# Reshaping a nanobody interface on a viral Holliday junction resolvase

The starting design is a nanobody that sits on a loop-rich face of a viral Holliday junction resolvase, with CDR3 running along an exposed strand.

Target sequence: MSNAAAAKGTRFETSIVKKLTELTGIKYIRVPLSGASTFAKGDIMIDLRSGKMSNYCIECKSYADDQITGNLLYPGGQVFDQWLEQTFRQATNMSSKPMLIFKKDRGKPIVALDFEVPEVVNQMRVTRKTGTVYLYLFDDVMPLIKDTLYK

Starting nanobody: QVQLQESGGGLVQPGGSLRLSCAASGDLSNLFNTGWYRQAPGHQRELVAVKFIGDRTYYTESVKGRFTISRDNARKMVYLQMNSLKPEDTAVYYCNAAVYSITGDDVSFEEYWGQGTQVTVSS

Here is the predicted structure of the unmutated complex.
């Protein structure tokens, strides 16, 4: 991963931290790769000084190109599948629900959930070997599920 | 800064029970999780059970329903109750803890380990 790609990933994580904090009134923080422990997984968590813990293991991915394309129909090797595998595995390790947040350059954040939010009309259902996920724009879905984000 | 000391290991018959204890000392103000790992000869160390802040727990599949992790915050103790023990549970069991620190908008974790306690399940 280049230094430019790492910086882009950090800026994306920071922007999502700000969005979640603003949405919930609860401070979110980044989990930098160098600070991750054996079982503290995900890219973003709630500031533990709040006394609250996220119900989701949140993985953030920023990439130059759109990863939701017809190439998903081809066998093997798709980046989106790698993101899902990592997100689901990490969520299991944290005894949490999976949440993948990703964007392409100049795009808006998209959230992948393993459950449907039928109130959001603009959605995609994607069935992969890892499981079925439902994709939403962050700004469309997160206000509707914000009360489920922590306990 | 955190010290962990395990006890309670030993030899037990198949089907028996043991309770492992882990005494924690030092600066525990930012404790994130505590857990138990095990390592059998010739195998890599594997996660057995972890208890996070907020009462969330995780168990590896092979011990679900048989092992229970618990914590006594007043005594700074972590326990692993192991029931219905099998020969394949034979291993050195290690207590583990993660402590967090926050700098700005970033969190980091430090992990601490005990020295281990031997559990042997044999007839």

Numbering is sequential along each chain rather than by an antibody scheme. CDR3 pairs with the backbone of target R30, while CDR1 and CDR3 cover target M45 and L48. CDR2 lies against target M53 and the stretch from T92 to S96, and several binder side chains surround target F39. All structures and effects on binding here are computed predictions, not measurements.

## N33D/I102V/G104A

Binder N33 in CDR1 touches target F39. In CDR3, I102 lies against target I29 and R49, and G104 grazes target K27. With N33D/I102V/G104A on the binder, predicted binding falls far below the start. No reliable pose emerges, so the cause is uncertain, though a carboxylate beside an aromatic ring may be costly.

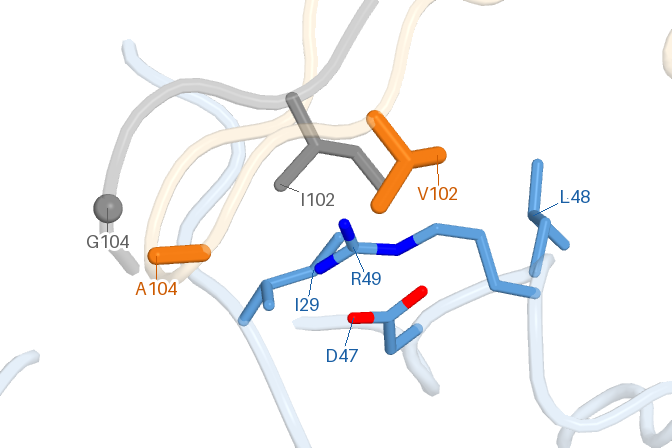
I102V and G104A on the earlier pose near target I29 and R49, with old side chains gray, new ones orange and target residues blue. These views use one predicted model apiece and draw its polar contacts as dashes; the discussion ignores those that don't recur across predictions.

## F32M/E111K

Binder F32 nestles among target M45, L48 and M53, and E111 hydrogen-bonds to target T38. The F32M/E111K form is predicted to grip far less tightly and cannot be placed with confidence. Methionine lacks the rigid ring and lysine cannot accept hydrogen bonds as glutamate does, so either could be responsible.

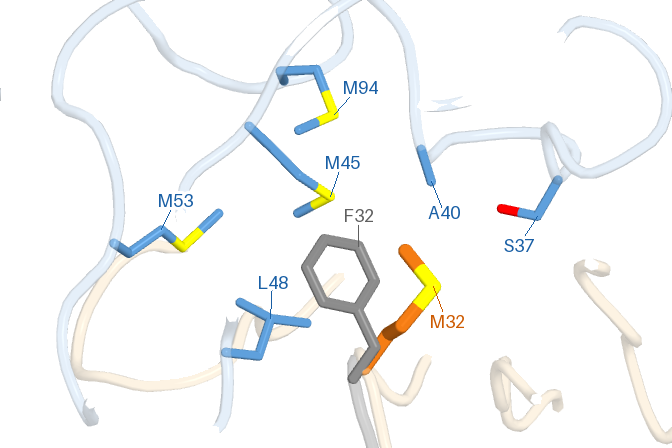
F32M on the earlier pose among target M45, L48 and M53.

## V50W/I53W/R56S

In CDR2, V50 touches target F39, I53 skims target L48 and M53, and R56 hydrogen-bonds to target S54 and S96. Against V50W/I53W/R56S, the starting design is the better predicted binder by far. The variant has no dependable pose. Serine probably cannot reach arginine's partners, and the tryptophans may crowd the interface.

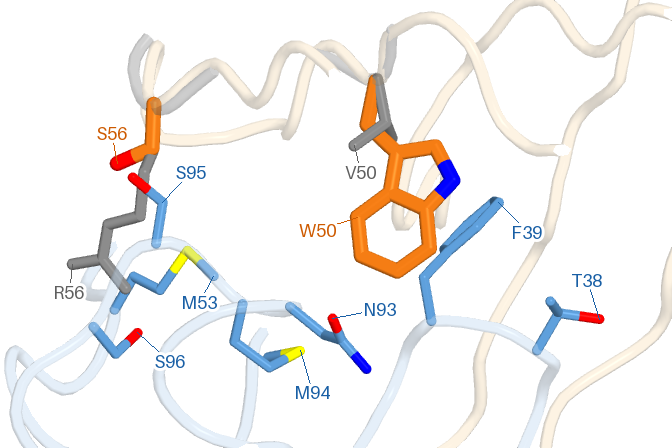
R56S and V50W on the earlier pose with target F39, M53 and S96.

## T57N

Binder T57 hydrogen-bonds to target S95 through its backbone. T57N sends predicted binding sharply down and leaves the pose unresolved. A backbone contact does not explain this; perhaps the branched threonine helps keep CDR2 in shape.

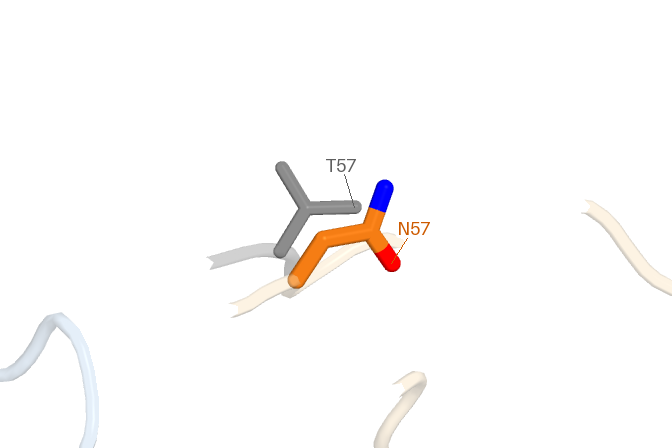
T57N, with no target residue close enough to draw.

## G104D/D106W

Binder G104 grazes target K27, while D106 rests on target R30 and P32 and forms a salt bridge with that arginine. The G104D/D106W form is expected to grip about as tightly as the start, which remains the working design. W106 still covers both residues, and D104 stays peripheral. The salt bridge looks dispensable, although new contacts with target L48 may compensate.

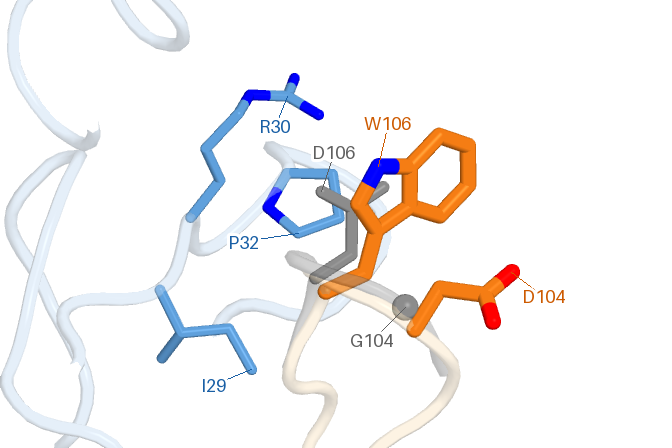
D106W and G104D beside target I29, R30 and P32.

## G54F

Binder G54 in CDR2 has no steady target contact. Of the working design and G54F, the better predicted binder is the variant. The new ring lies on target G51, K52 and M53, probably burying surface that glycine leaves open. G54F is carried forward.

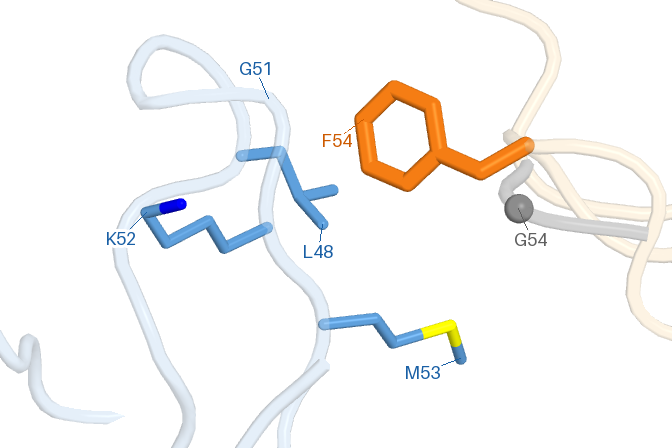
G54F beside target G51, K52 and M53.

## Y58R/D105T/D106G

Binder Y58 now touches target S95, while D105 and D106 form salt bridges with target K27 and R30, respectively. Y58R/D105T/D106G brings a large drop in predicted binding, with no trustworthy pose. Removing both acids beside a basic patch may hurt, as may a looser loop or the lost ring.

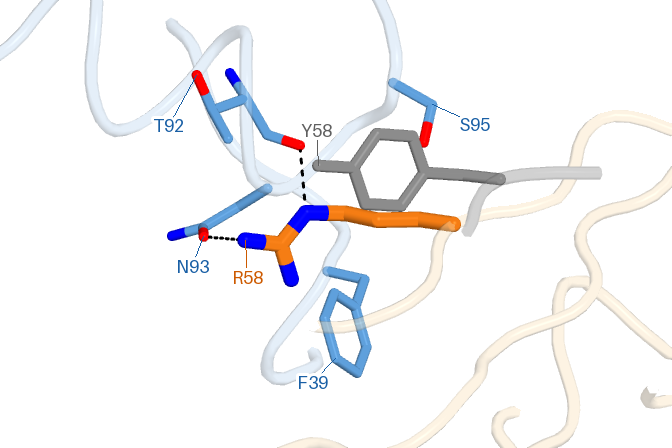
Y58R near target T92, N93 and S95.

## F32Y/G104P

Binder F32 sits among target M45, L48, M53 and M94, and G104 brushes target R49. The F32Y/G104P form holds on far less tightly in the prediction, and its placement is uncertain. A hydroxyl may be unwelcome in that greasy pocket, or proline may distort CDR3.

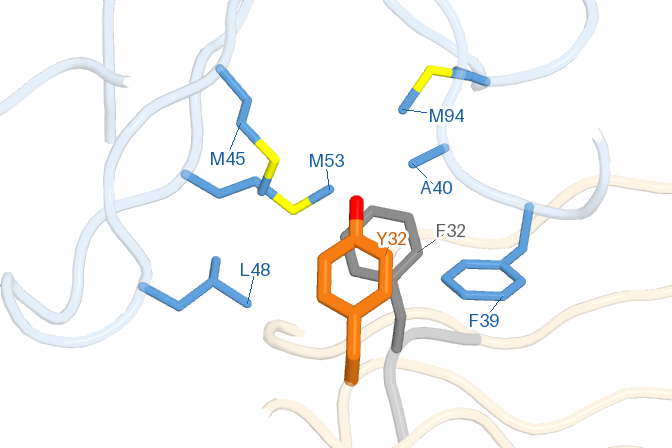
F32Y among target M45, L48, M53 and M94.

## T103D/D106T

Binder T103 makes no lasting contact, and D106 pairs with target R30. Between the working design and T103D/D106T, prediction favors the variant, and both mutations are kept. T106 touches only target P32, D103 stays free, and framework Y37 gains target T38. Again the salt bridge seems unnecessary, but the contacts do not clearly explain the gain.

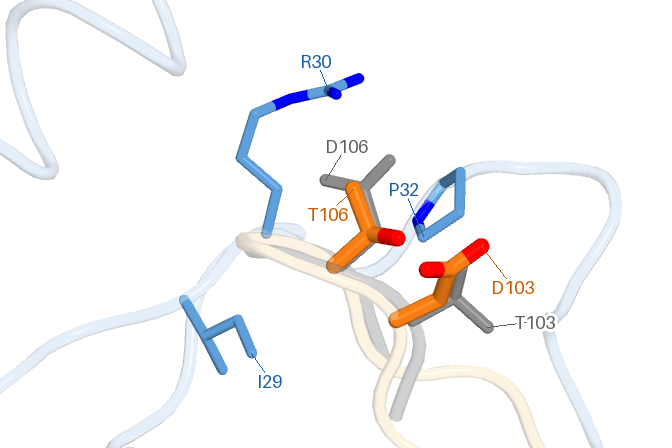
D106T and T103D near target R30 and P32.

## A98N

Binder A98 in CDR3 only just reaches target S37. A98N leaves predicted binding flat and is not adopted here. The asparagine brushes target F39, apparently without a hydrogen-bond partner.

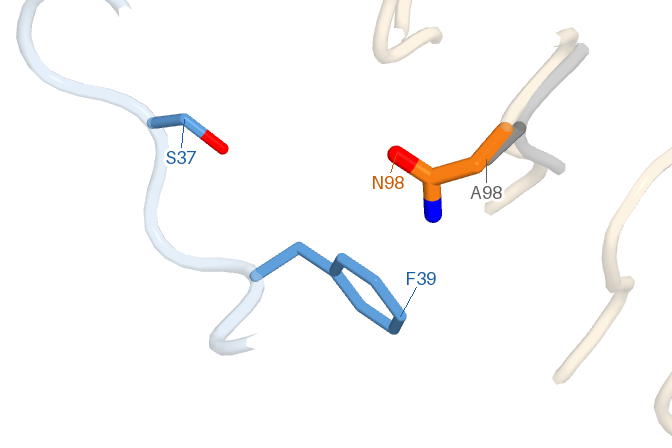
A98N near target S37 and F39.

## Y58I/N96W/I102D

Binder Y58 touches target T92, N96 meets target F39, and I102 covers target I29 and R49. The Y58I/N96W/I102D form has a much weaker predicted grip and no credible pose. Charge against target I29 is one suspect, and tryptophan's bulk another.

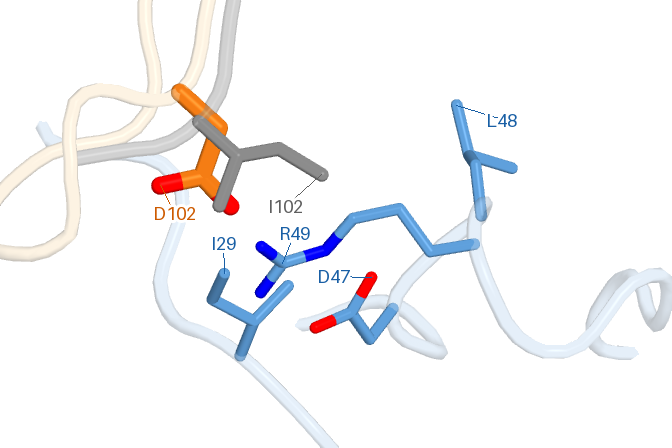
I102D on the earlier pose near target I29 and R49.

## V107W

Binder V107 fits against target I29, V31 and M45 and pairs with the backbone of target R30. Compared with V107W, the working design is much the better predicted binder. Tryptophan keeps target I29 but shifts to P32, D47 and L48, losing the backbone bond. It is probably too large to let the strands pair.

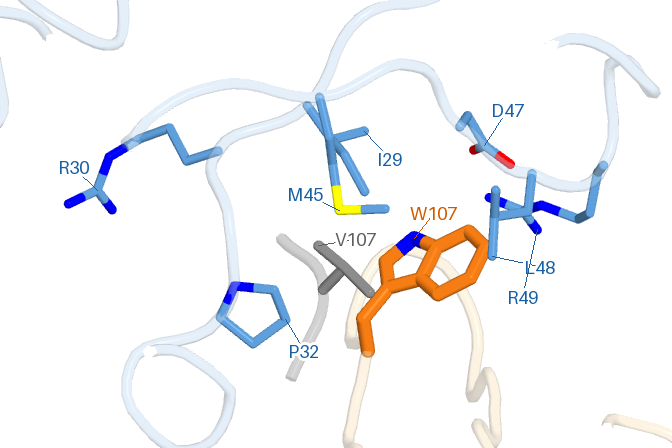
V107W among target I29, P32, D47 and L48.

## Y100L

Binder Y100 in CDR3 leans on target L48. With Y100L, computed binding drops steeply and no convincing pose remains. Hydrophobicity alone seems insufficient; the ring may also brace the loop.

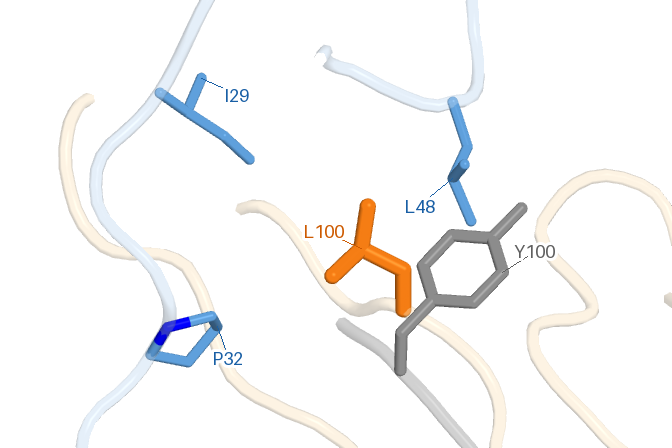
Y100L near target I29, P32 and L48.

## R56K/I102V

Binder R56 hydrogen-bonds to target S54 and S96, and I102 spans target I29 and R49. The R56K/I102V form is modelled as gripping far less tightly. Lysine keeps target S96 but trades the S54 backbone for those of M94 and S95, while valine loses target I29. Either conservative change could account for the loss.

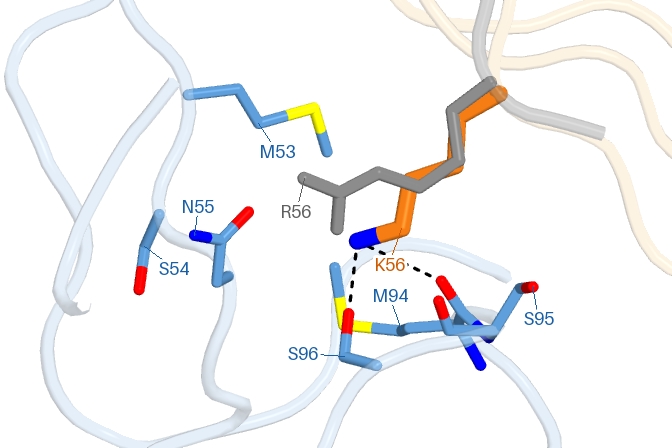
R56K near target S54, M94, S95 and S96.

## N33S/A98N/S108T

Binder N33 touches target F39, A98 grazes target S37, and S108 meets target G35. Of the working design and N33S/A98N/S108T, the variant is predicted to bind better, and all three mutations are kept. N98 now hydrogen-bonds to target K41, which binder F32 also reaches. S33 loses steady contact, and T108 skims target P32 and S34. Since A98N alone is neutral, its companions seem to matter, perhaps by making room for the lysine.

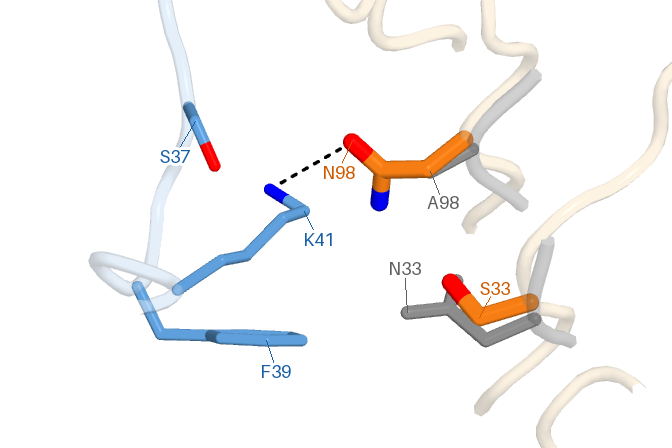
A98N and N33S near target S37, F39 and K41.

## Y58N

Binder Y58 lies across target T92 and N93. Y58N lowers predicted binding. Asparagine hydrogen-bonds to the backbone of target T92 and touches S95, but binder F52 loses target M53. The new bond apparently cannot replace the ring's broad contact.

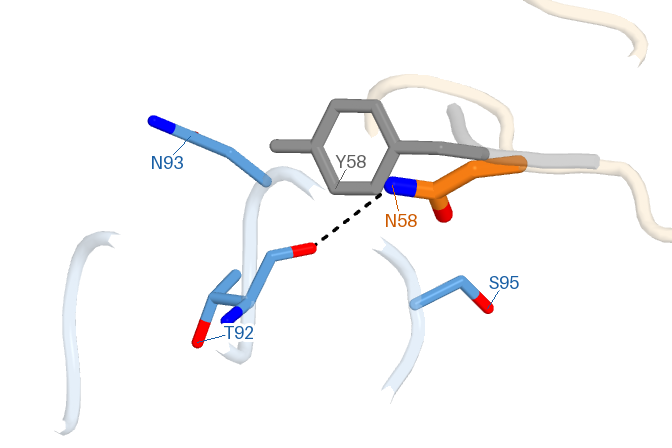
Y58N beside target T92, N93 and S95.

## Y58L/Y100F/G104L

Binder Y58 covers target T92 and N93, Y100 meets target L48, and G104 skims target K27 and R49. The Y58L/Y100F/G104L form is expected to hold far more weakly. F100 keeps its contact, but L58 merely brushes target F39 and L104 finds no partner. Binder F32 also loses target K41 and M94, suggesting a wider shift that cannot be pinned on one mutation.

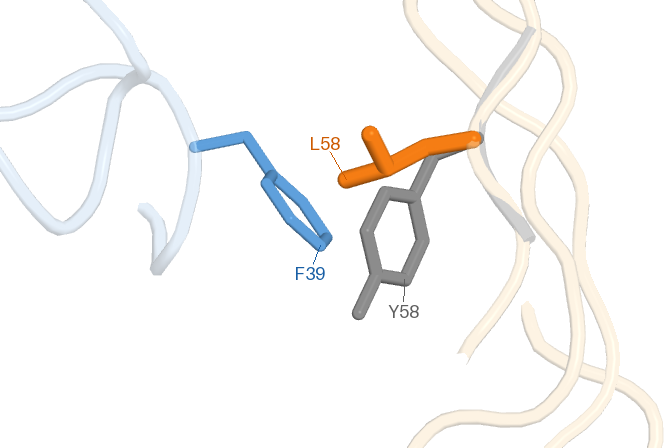
Y58L near target F39, with the old binder laid onto the new pose.

## T106V/F109G

Binder T106 touches target P32, and F109 sits against target V31, K41 and M45. Set against T106V/F109G, the working design is the far stronger predicted binder. The variant lacks a reliable pose, plausibly because removing the ring leaves a cavity, though the mutations are not tested separately.

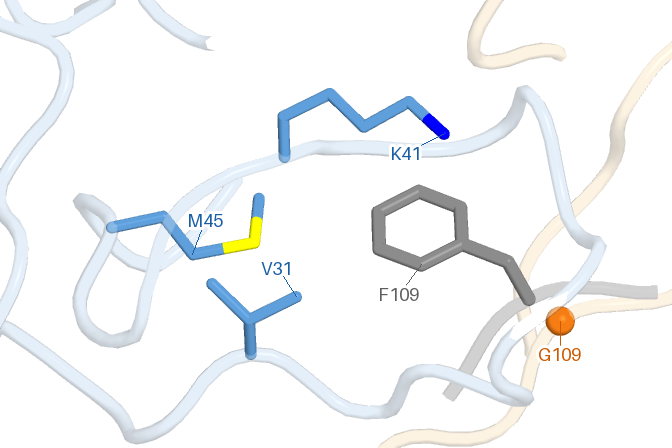
F109G near target V31, K41 and M45.

## The resulting design

The best design overall is N33S/G54F/A98N/T103D/D106T/S108T. It is predicted to bind far better than the start, with a confidently modelled interface.

Final sequence: QVQLQESGGGLVQPGGSLRLSCAASGDLSNLFSTGWYRQAPGHQRELVAVKFIFDRTYYTESVKGRFTISRDNARKMVYLQMNSLKPEDTAVYYCNANVYSIDGDTVTFEEYWGQGTQVTVSS

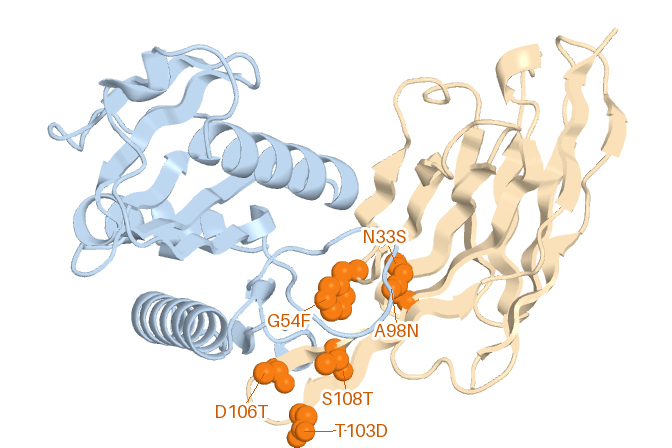
The whole final complex, target pale blue and binder pale orange, with side chains that differ from the start as orange spheres.

## What this target wants

The predictions favor aromatic binder residues F32, F52, Y100 and F109 over the target's hydrophobic patch of V31, M45, L48, M53 and M94, with binder F54 extending the cover to target G51 and K52. Along the target strand, they favor aliphatic I102 and compact V107 against target I29, with binder D105 and V107 bonded to the backbone of target R30. Binder position 106 need not be acidic.

Around this core, the preferred arrangement has binder R56 bonding to target S54 and S96, N98 to target K41 (in the company of binder S33 and T108), and E111 to target T38. CDR2 fares best with T57 and Y58 retained.

The clearest things to avoid, each predicted to weaken binding by itself, are tryptophan at binder position 107, leucine at 100 and asparagine at 57 or 58. Changes to binder F32, R56, I102, D105, F109 and E111 also look risky, though that evidence comes only from combined mutations.